# Side-chain substitutions in a minibinder against NusB

The surface covered by the binder is a largely helical face of NusB, a transcription antitermination protein from Legionellales. It combines exposed aromatic and aliphatic side chains with polar and charged ones. The binder is a 92-residue minibinder, and each step applies one or more substitutions to the parent sequence, the best design up to that point. All structures are computed, and every effect on binding reflects a prediction model's judgement of the interface rather than a measurement.

Target sequence: MSKPQQTTKKQPMSARRRARAAAVQALYQLELKQHTVDDVYSQCLEYYSAERWDRDYFKVLLYGTIEQLSVLDGIMQSVLDRDIQSLTPVELAVLRVALYELKIRVDVPGPVVINEALELAKSFGTEEGYRYINGVLDALLTSLRPSHK

Starting binder sequence: RRRRRRLRKILQLLFLLFFYEQFFGGDDDIEELKEVAKIQKNSIFSDDDDDDDDDFTDSDLESVIGEFRYLKKNFSKKDLLSFLFRLILSFQ

Here is the predicted structure of the unmutated complex.
């Protein structure tokens, strides 16, 4: 009956990290061009209806990223050494969410945004993509989060 | 046409199961996986119009779960996600 807590097992991701993951999933699905943003949003809420996660932050990330999509892609393309469409769908989705957070969610520290993006990339086994994502986001950090003193 | 639409939905279910396992659960509890797959299947197959194939049985769901576990065991996540993306896209 009394069992010590298992700290070696994978702990559930935080409610906000799950929101970021769901936003990546939604953007991945939107690249298939089969559904509207509203469709994908509603589907994600149903898919994870029994789970504990930050649905409000997911909505903010998804609709905010889509609303800013042209601007975010333009910013990303300014530092990419290749066409934006040569990125894998997961890499593209991770970068789009991260750039939205860097640009718009100033309440989230820049290093936190980058760390969360890298954790998402690791979760999909993208060793080469992980390093590339880190380079892109690090190059943009200074310009999107300049010092104000 | 109808066969292509059904296959597309099965591929979408496989894709969503990979995302679920990464971020919401995925502790190799097959009964938990089955319960989540049922929720996702109901969403994917019940949102279409009434003239779509409604013959997606519990046996079909068991087959998709078996395929998911096989693919997870035999392929890297990166390769599988890229493959599923290209395959689903081909049914547009």
């Amino acid at each position: 009956m009394s069992k010590p807590q298992q700290t070696t097992k994978k702990q559930p991701m935080s409610a906000r990290r799950r929101a970021r993951a769901a936003a990546v999933q939604a953007l991945y699905q939107l690249e298939l061009k089969q559904h509207t943003v509203d469709d994908v949003y509603s589907q994600c809420l149903e898919y994870y209806s029994a789970e504990r996660w930050d649905r409000d932050y997911f909505k903010v990330l998804l609709y905010g990223t889509i609303e800013q999509l042209s601007v975010l892609d333009g910013i990303m393309q300014s530092v990419l050494d290749r066409d934006i469409q040569s990125l894998t769908p997961v890499e593209l989705a991770v970068l789009r969410v991260a750039l939205y957070e860097l640009k718009i969610r100033v309440d989230v520290p820049g290093p936190v945004v980058i760390n969360e993006a890298l954790e998402l990339a690791k979760s999909f086994g993208t060793e080469e993509g992980y390093r590339y994502i880190n380079g892109v986001l690090d190059a943009l950090l200074t310009s999107l989060r300049p010092s104000h003193k | 046409r109808r066969r292509r639409r059904r296959l597309r939905k099965i591929l979408q279910l496989l894709f969503l199961l990979f995302f679920y396992e990464q971020f919401f659960g995925g502790d190799d509890d097959i009964e938990e996986l089955k319960e989540v797959a049922k929720i996702q299947k109901n969403s994917i197959f019940s949102d279409d119009d009434d003239d779509d194939d409604d013959d997606f049985t519990d046996s079909d769901l068991e087959s998709v779960i078996g395929e998911f576990r096989y693919l997870k065991k035999n392929f890297s996540k990166k390769d599988l996600l890229s493959f599923l993306f290209r395959l689903i896209l081909s049914f547009q």

In the starting model, binder helix 1 runs across target Q25, Y28, Y47, Y48 and F124. Helix 2 lies beside target E46 and Y47, and helix 4 meets target Y28, L32 and F124. Substitutions always refer to the binder.

## 1. R8K + F19A + L84K + L89P

These four substitutions produce a large predicted loss, and the variant cannot be placed reliably on the target. In the parent, F19 of helix 1 rests on target Q25 and F124, and L89 of helix 4 on target L32. Binder R8 and L84 only graze the surface. Alanine removes an aromatic ring and proline tends to break a helix, so either could be responsible, although neither is tested alone.

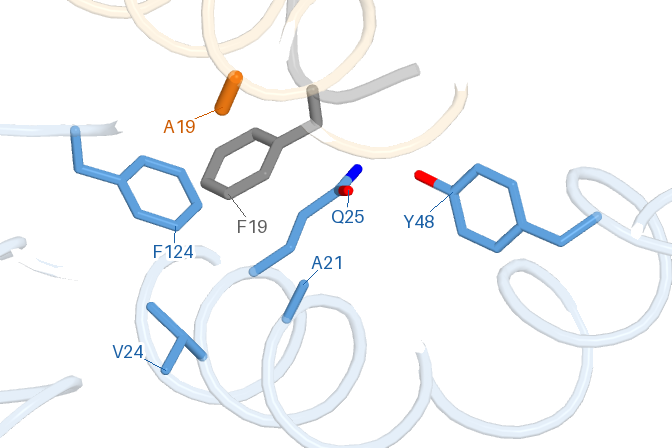
F19A near target Q25 and F124, with the old side chain in gray, the new one in orange and target residues in blue. The close-ups each come from a single predicted structure, whose polar contacts are dashed; only those that persist from model to model count as bonds in the text.

## 2. Q40L

With Q40L alone, predicted affinity is much lower. The glutamine, in helix 2, lies against target Y47, whereas the leucine variant has no dependable bound model. Leucine might seem a natural partner for a tyrosine ring, but its branched end may fit this space less readily than the slimmer, more flexible glutamine.

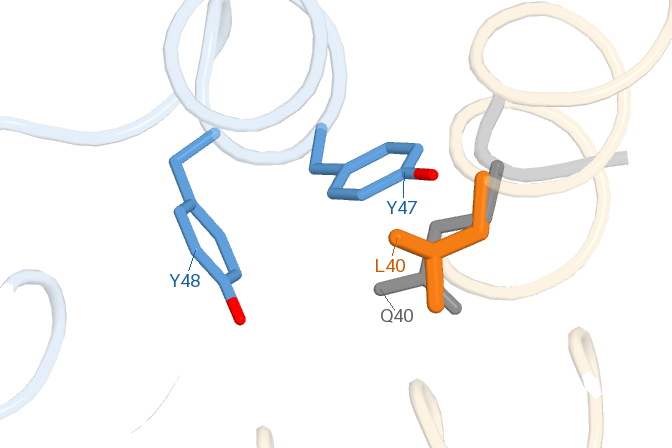
Q40L beside target Y47 and Y48, with the variant laid onto the parent's pose.

## 3. F15D

F15D underperforms severely in silico. The phenylalanine in helix 1 covers target Y28 and Q29, and with aspartate no convincing complex forms. A short, charged side chain is costly to shield from water and offers little surface to an aromatic ring, which suggests that this position needs a nonpolar residue.

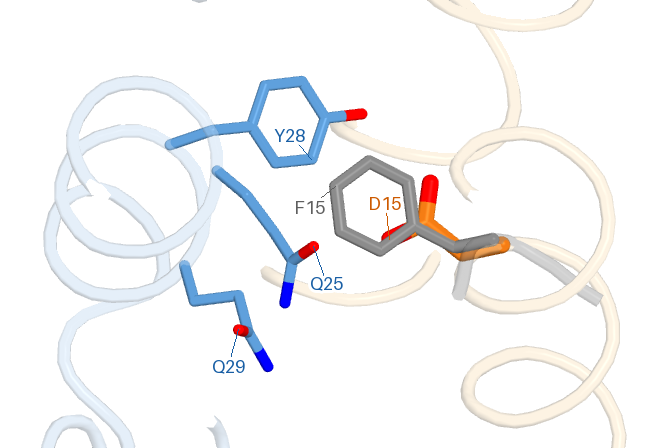
F15D near target Y28 and Q29, with the variant laid onto the parent's pose.

## 4. Y20R + N42K + S43I + D47G

This combination yields a predicted gain and becomes the parent sequence. In helix 1, Y20 lay against target Y48. Arginine keeps that contact, extends to target Y47 and forms a salt bridge with target E51, a natural role for a long chain with a charged tip.

In helix 2, S43 hydrogen-bonded to target E46 and touched Y47. Isoleucine instead sits against target H35, V40 and Q43, with a backbone hydrogen bond to H35. Binder K42 brushes target E46, while loop position 47 has no lasting contact before or after.

Elsewhere, binder L16 gains a backbone hydrogen bond with target Y47, binder V36 reaches the same tyrosine, and binder Q40 bonds to target Q43. Binder F23 loses its backbone bond with target R18. The improvement belongs to the set as a whole.

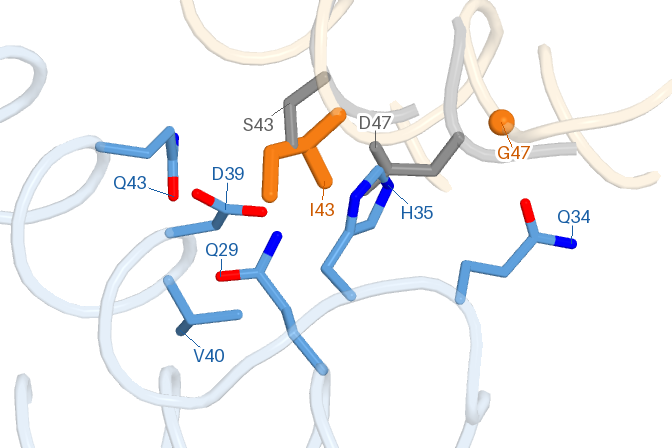
S43I and D47G near target H35, V40 and Q43, with the old binder laid onto the new pose.

## 5. S46A

S46A leaves predicted affinity essentially unchanged and is not retained. The serine in helix 2 has no persistent partner, and alanine only skims target K33 and H35. The position appears peripheral. The hydrogen bond from binder Q40 to target Q43 also disappears, with no evident net cost.

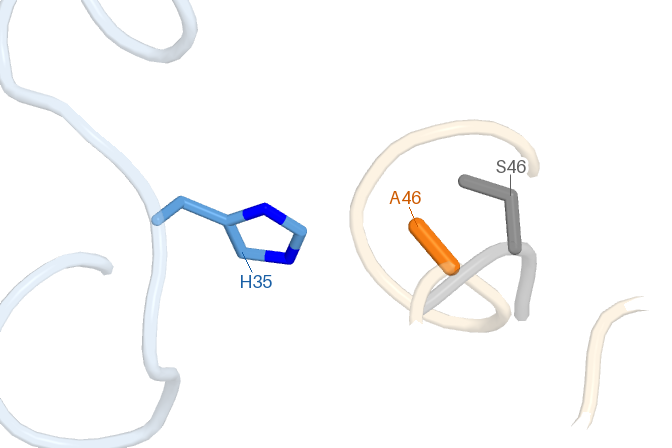
S46A beside target H35.

## 6. F23V + G25W + K42E + F85L

A large predicted loss follows, with no credible binding arrangement. Binder F23 had covered target M13, A21, L120, S123 and F124, a spread that valine is probably too small to span. Binder F85 had rested on target Y28, T88 and V90. G25W adds bulk to a loop near target E51, and K42E brings a negative charge toward target E46. Each is a plausible liability, but their effects cannot be separated.

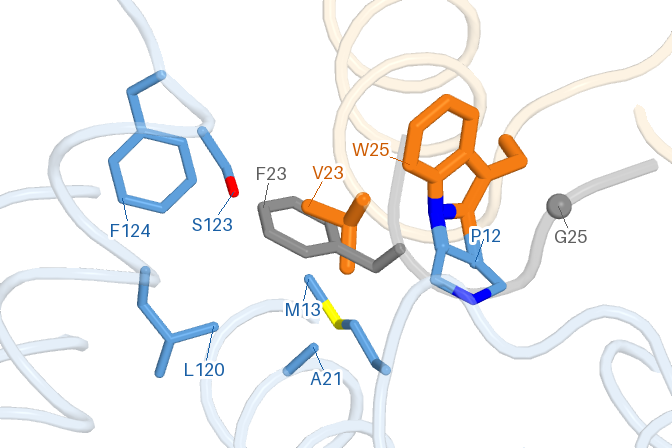
F23V and G25W, with target M13, A21, L120, S123 and F124.

## 7. L16F + V36F + I43V + F85M

Predicted affinity is lower for this variant. Binder F16 still meets target Q25 and Q29 but lacks leucine's backbone bond with Y47. Binder V43 keeps target Q43 while losing H35 and V40, and M85 keeps target Y28 and V90 while losing T88. Binder R20 also leaves target Y47.

Some changes look favorable: F36 adds target Y48 to its contact with Y47, binder F23 regains its bond with target R18, and binder E32 no longer sits close to the like-charged target E51. Together they apparently fail to offset the losses.

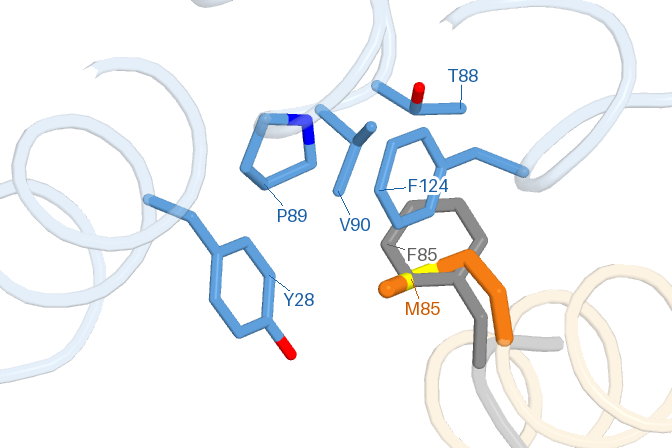
F85M among target Y28, T88, V90 and F124.

## 8. F15L

The leucine variant outperforms the parent sequence in silico and replaces it. Binder F15 touched both Y28 and F124 of the target, whereas L15 touches only Y28. Binder F85 now contacts target F124 in place of T88. The smaller side chain may let helix 4 settle against F124 while, unlike the aspartate of step 3, keeping a nonpolar cover on Y28.

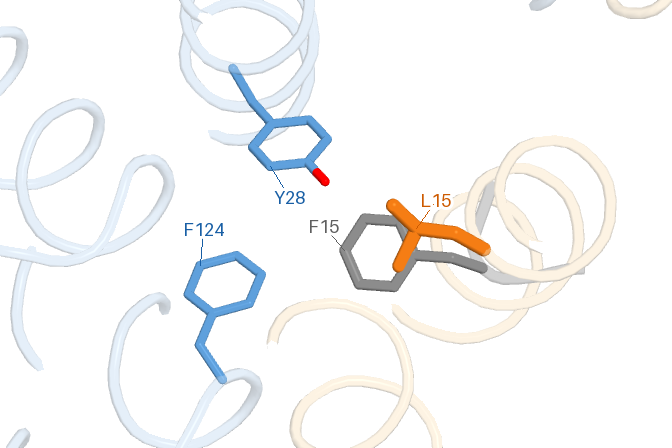
F15L beside target Y28 and F124.

## 9. Q22A + S46A + S82H + R86S

The result here is a predicted loss. Binder Q22, in helix 1, had lain against target S123 and hydrogen-bonded to it, but alanine merely grazes target M13. In helix 4, S82 contacted target F124 and bonded to its backbone, whereas histidine rests on target T126. Binder positions 46 and 86 give up only marginal contacts.

Although binder Q12 gains a hydrogen bond to target Q34, the loss of polar anchoring around S123 and F124 is a likely explanation for the decline.

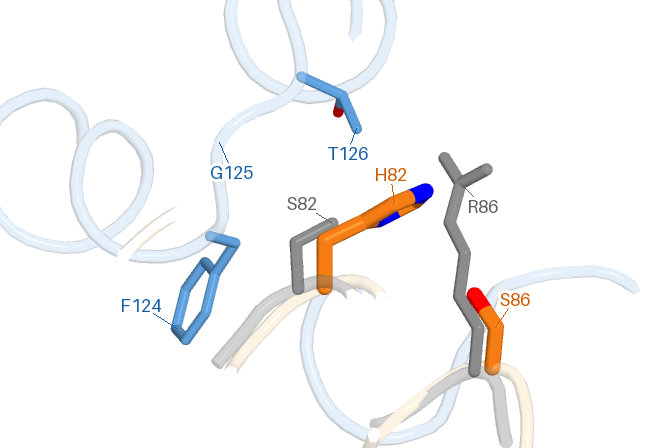
S82H and R86S near target F124, G125 and T126.

## 10. L15Y + F19T + F85I + I88F

Predicted affinity falls sharply, and the model finds no trustworthy placement. In the parent, binder L15 covers target Y28, F19 meets target A21, Q25 and F124, and F85 spans target Y28, V90 and F124. The variant removes the rings at 19 and 85 and adds rings at 15 and 88, both near target Y28. This redistribution of bulk probably spoils the fit, though no single substitution can be blamed.

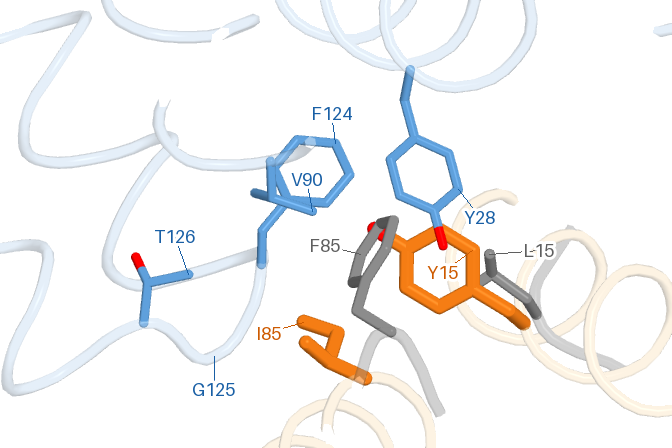
F85I and L15Y near target Y28, V90 and F124.

## 11. R20P

R20P causes a large predicted loss, leaving no well-defined complex. Proline can reproduce neither arginine's reach along target Y47 and Y48 nor its salt bridge with target E51. It also lacks a backbone amide hydrogen and may distort helix 1, so the result need not reflect charge alone.

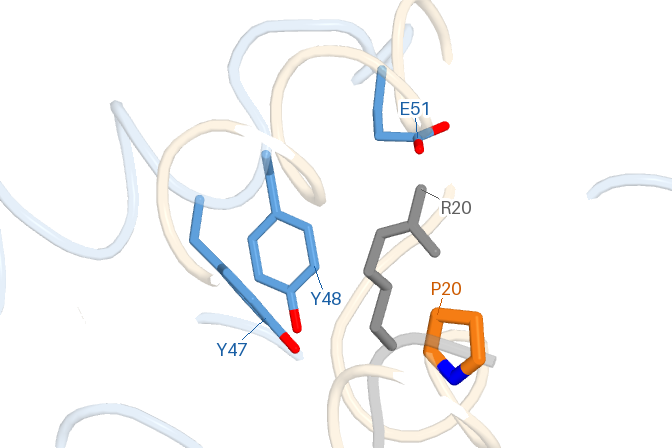
R20P near target Y47, Y48 and E51, with the variant laid onto the parent's pose.

## 12. I88Y

In silico, I88Y underperforms by a wide margin. The isoleucine in helix 4 makes only glancing contact with target Y28, while tyrosine lies against target L32. That new contact comes with changes along helix 1: F19 trades target A21 for Y28, Q22 loses its hydrogen bond to target S123, and F24 loses its backbone bond with target R18. The larger ring seems to shift the binder at the expense of distant contacts.

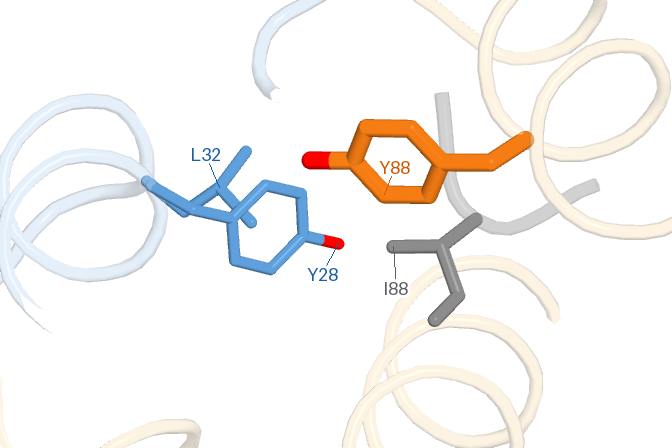
I88Y near target Y28 and L32.

## 13. R20L + Q40F + I43G + L80I

For this set the predicted loss is large, and the bound position is unresolved. R20L removes the charge that paired with target E51. Q40F puts a ring beside target Y47, where leucine already fared badly. I43G deletes the side chain that met target H35, V40 and Q43, and may loosen helix 2. Binder L80 has no regular target partner. Any of the first three could contribute.

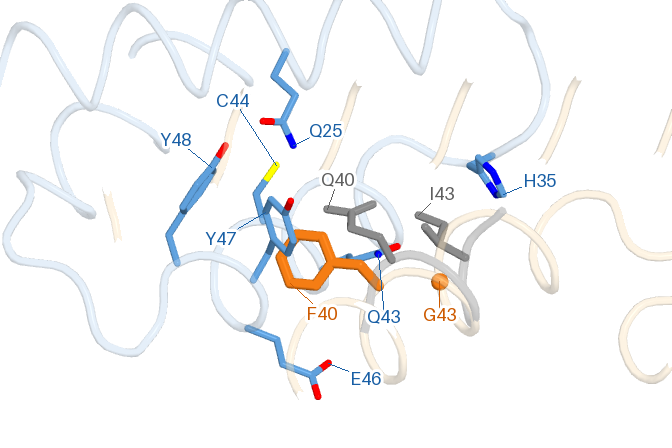
I43G and Q40F near target H35, Q43 and Y47, with the variant laid onto the parent's pose.

## 14. I39K

Lysine at position 39 lowers predicted affinity. The isoleucine in helix 2 lies across target E46 and Y47. Lysine retains E46 and adds a hydrogen bond to target S49, but loses the tyrosine and forms no salt bridge with the glutamate. Nonpolar contact with Y47 appears to be worth more than the new polar bond.

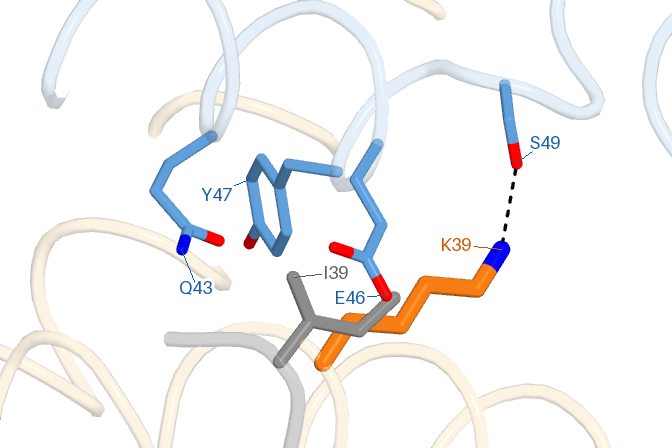
I39K near target E46, Y47 and S49.

## 15. Q40A

Q40A delivers a large predicted gain and is retained. Alanine gives up glutamine's hydrogen bond to target Q43 but still touches target Y47. Binder L16 and I43 now also press against that tyrosine, with I43 leaving target H35 and V40. Binder E32 is no longer close to target E51, which should ease their repulsion.

A small, helix-favoring residue plausibly lets helices 1 and 2 close around Y47. This reading also fits the poor showing of leucine and of the phenylalanine-containing variant.

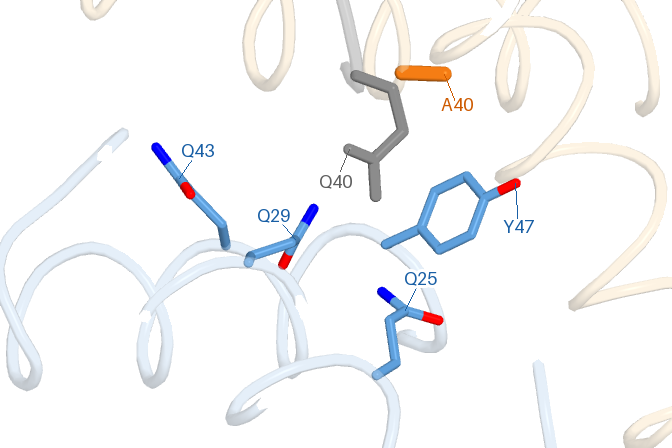
Q40A near target Q43 and Y47.

## The resulting design and its interface

The best design carries F15L + Y20R + Q40A + N42K + S43I + D47G. Its interface is modelled with confidence, and its predicted affinity is far higher than that of the starting binder.

Final binder sequence: RRRRRRLRKILQLLLLLFFREQFFGGDDDIEELKEVAKIAKKIIFSGDDDDDDDDFTDSDLESVIGEFRYLKKNFSKKDLLSFLFRLILSFQ

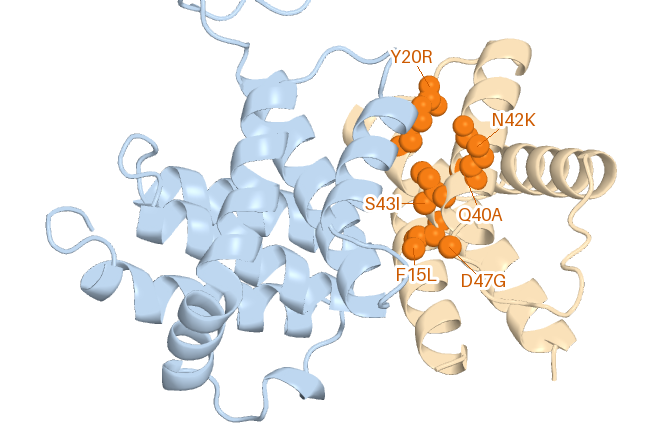
The final complex, with the target in pale blue, the binder in pale orange and side chains that differ from the start as orange spheres.

The predictions favor close nonpolar contact with the target's aromatic residues. Target Y47 is surrounded by binder L16, R20, V36, I39, A40 and I43, with a small side chain preferred at 40 and a hydrophobic one at 39. Target Y28 favors leucine at binder position 15 over phenylalanine, and strongly over aspartate. Binder F19, F23 and F85 gather around target F124, while F24 covers target R18, Y48 and W53. These rings appear worth keeping, although none is replaced in isolation.

Polar partners complete the modelled interface. Binder R20 and K42 form salt bridges with target E51 and E46, respectively, and binder Q12 and Q22 hydrogen-bond to target Q34 and S123. The predictions disfavor proline at binder position 20, bulky side chains at 40 and 88, and charge at 15 or 39. On this surface, they reward side chains that let their neighbors fit more than those that simply add a contact.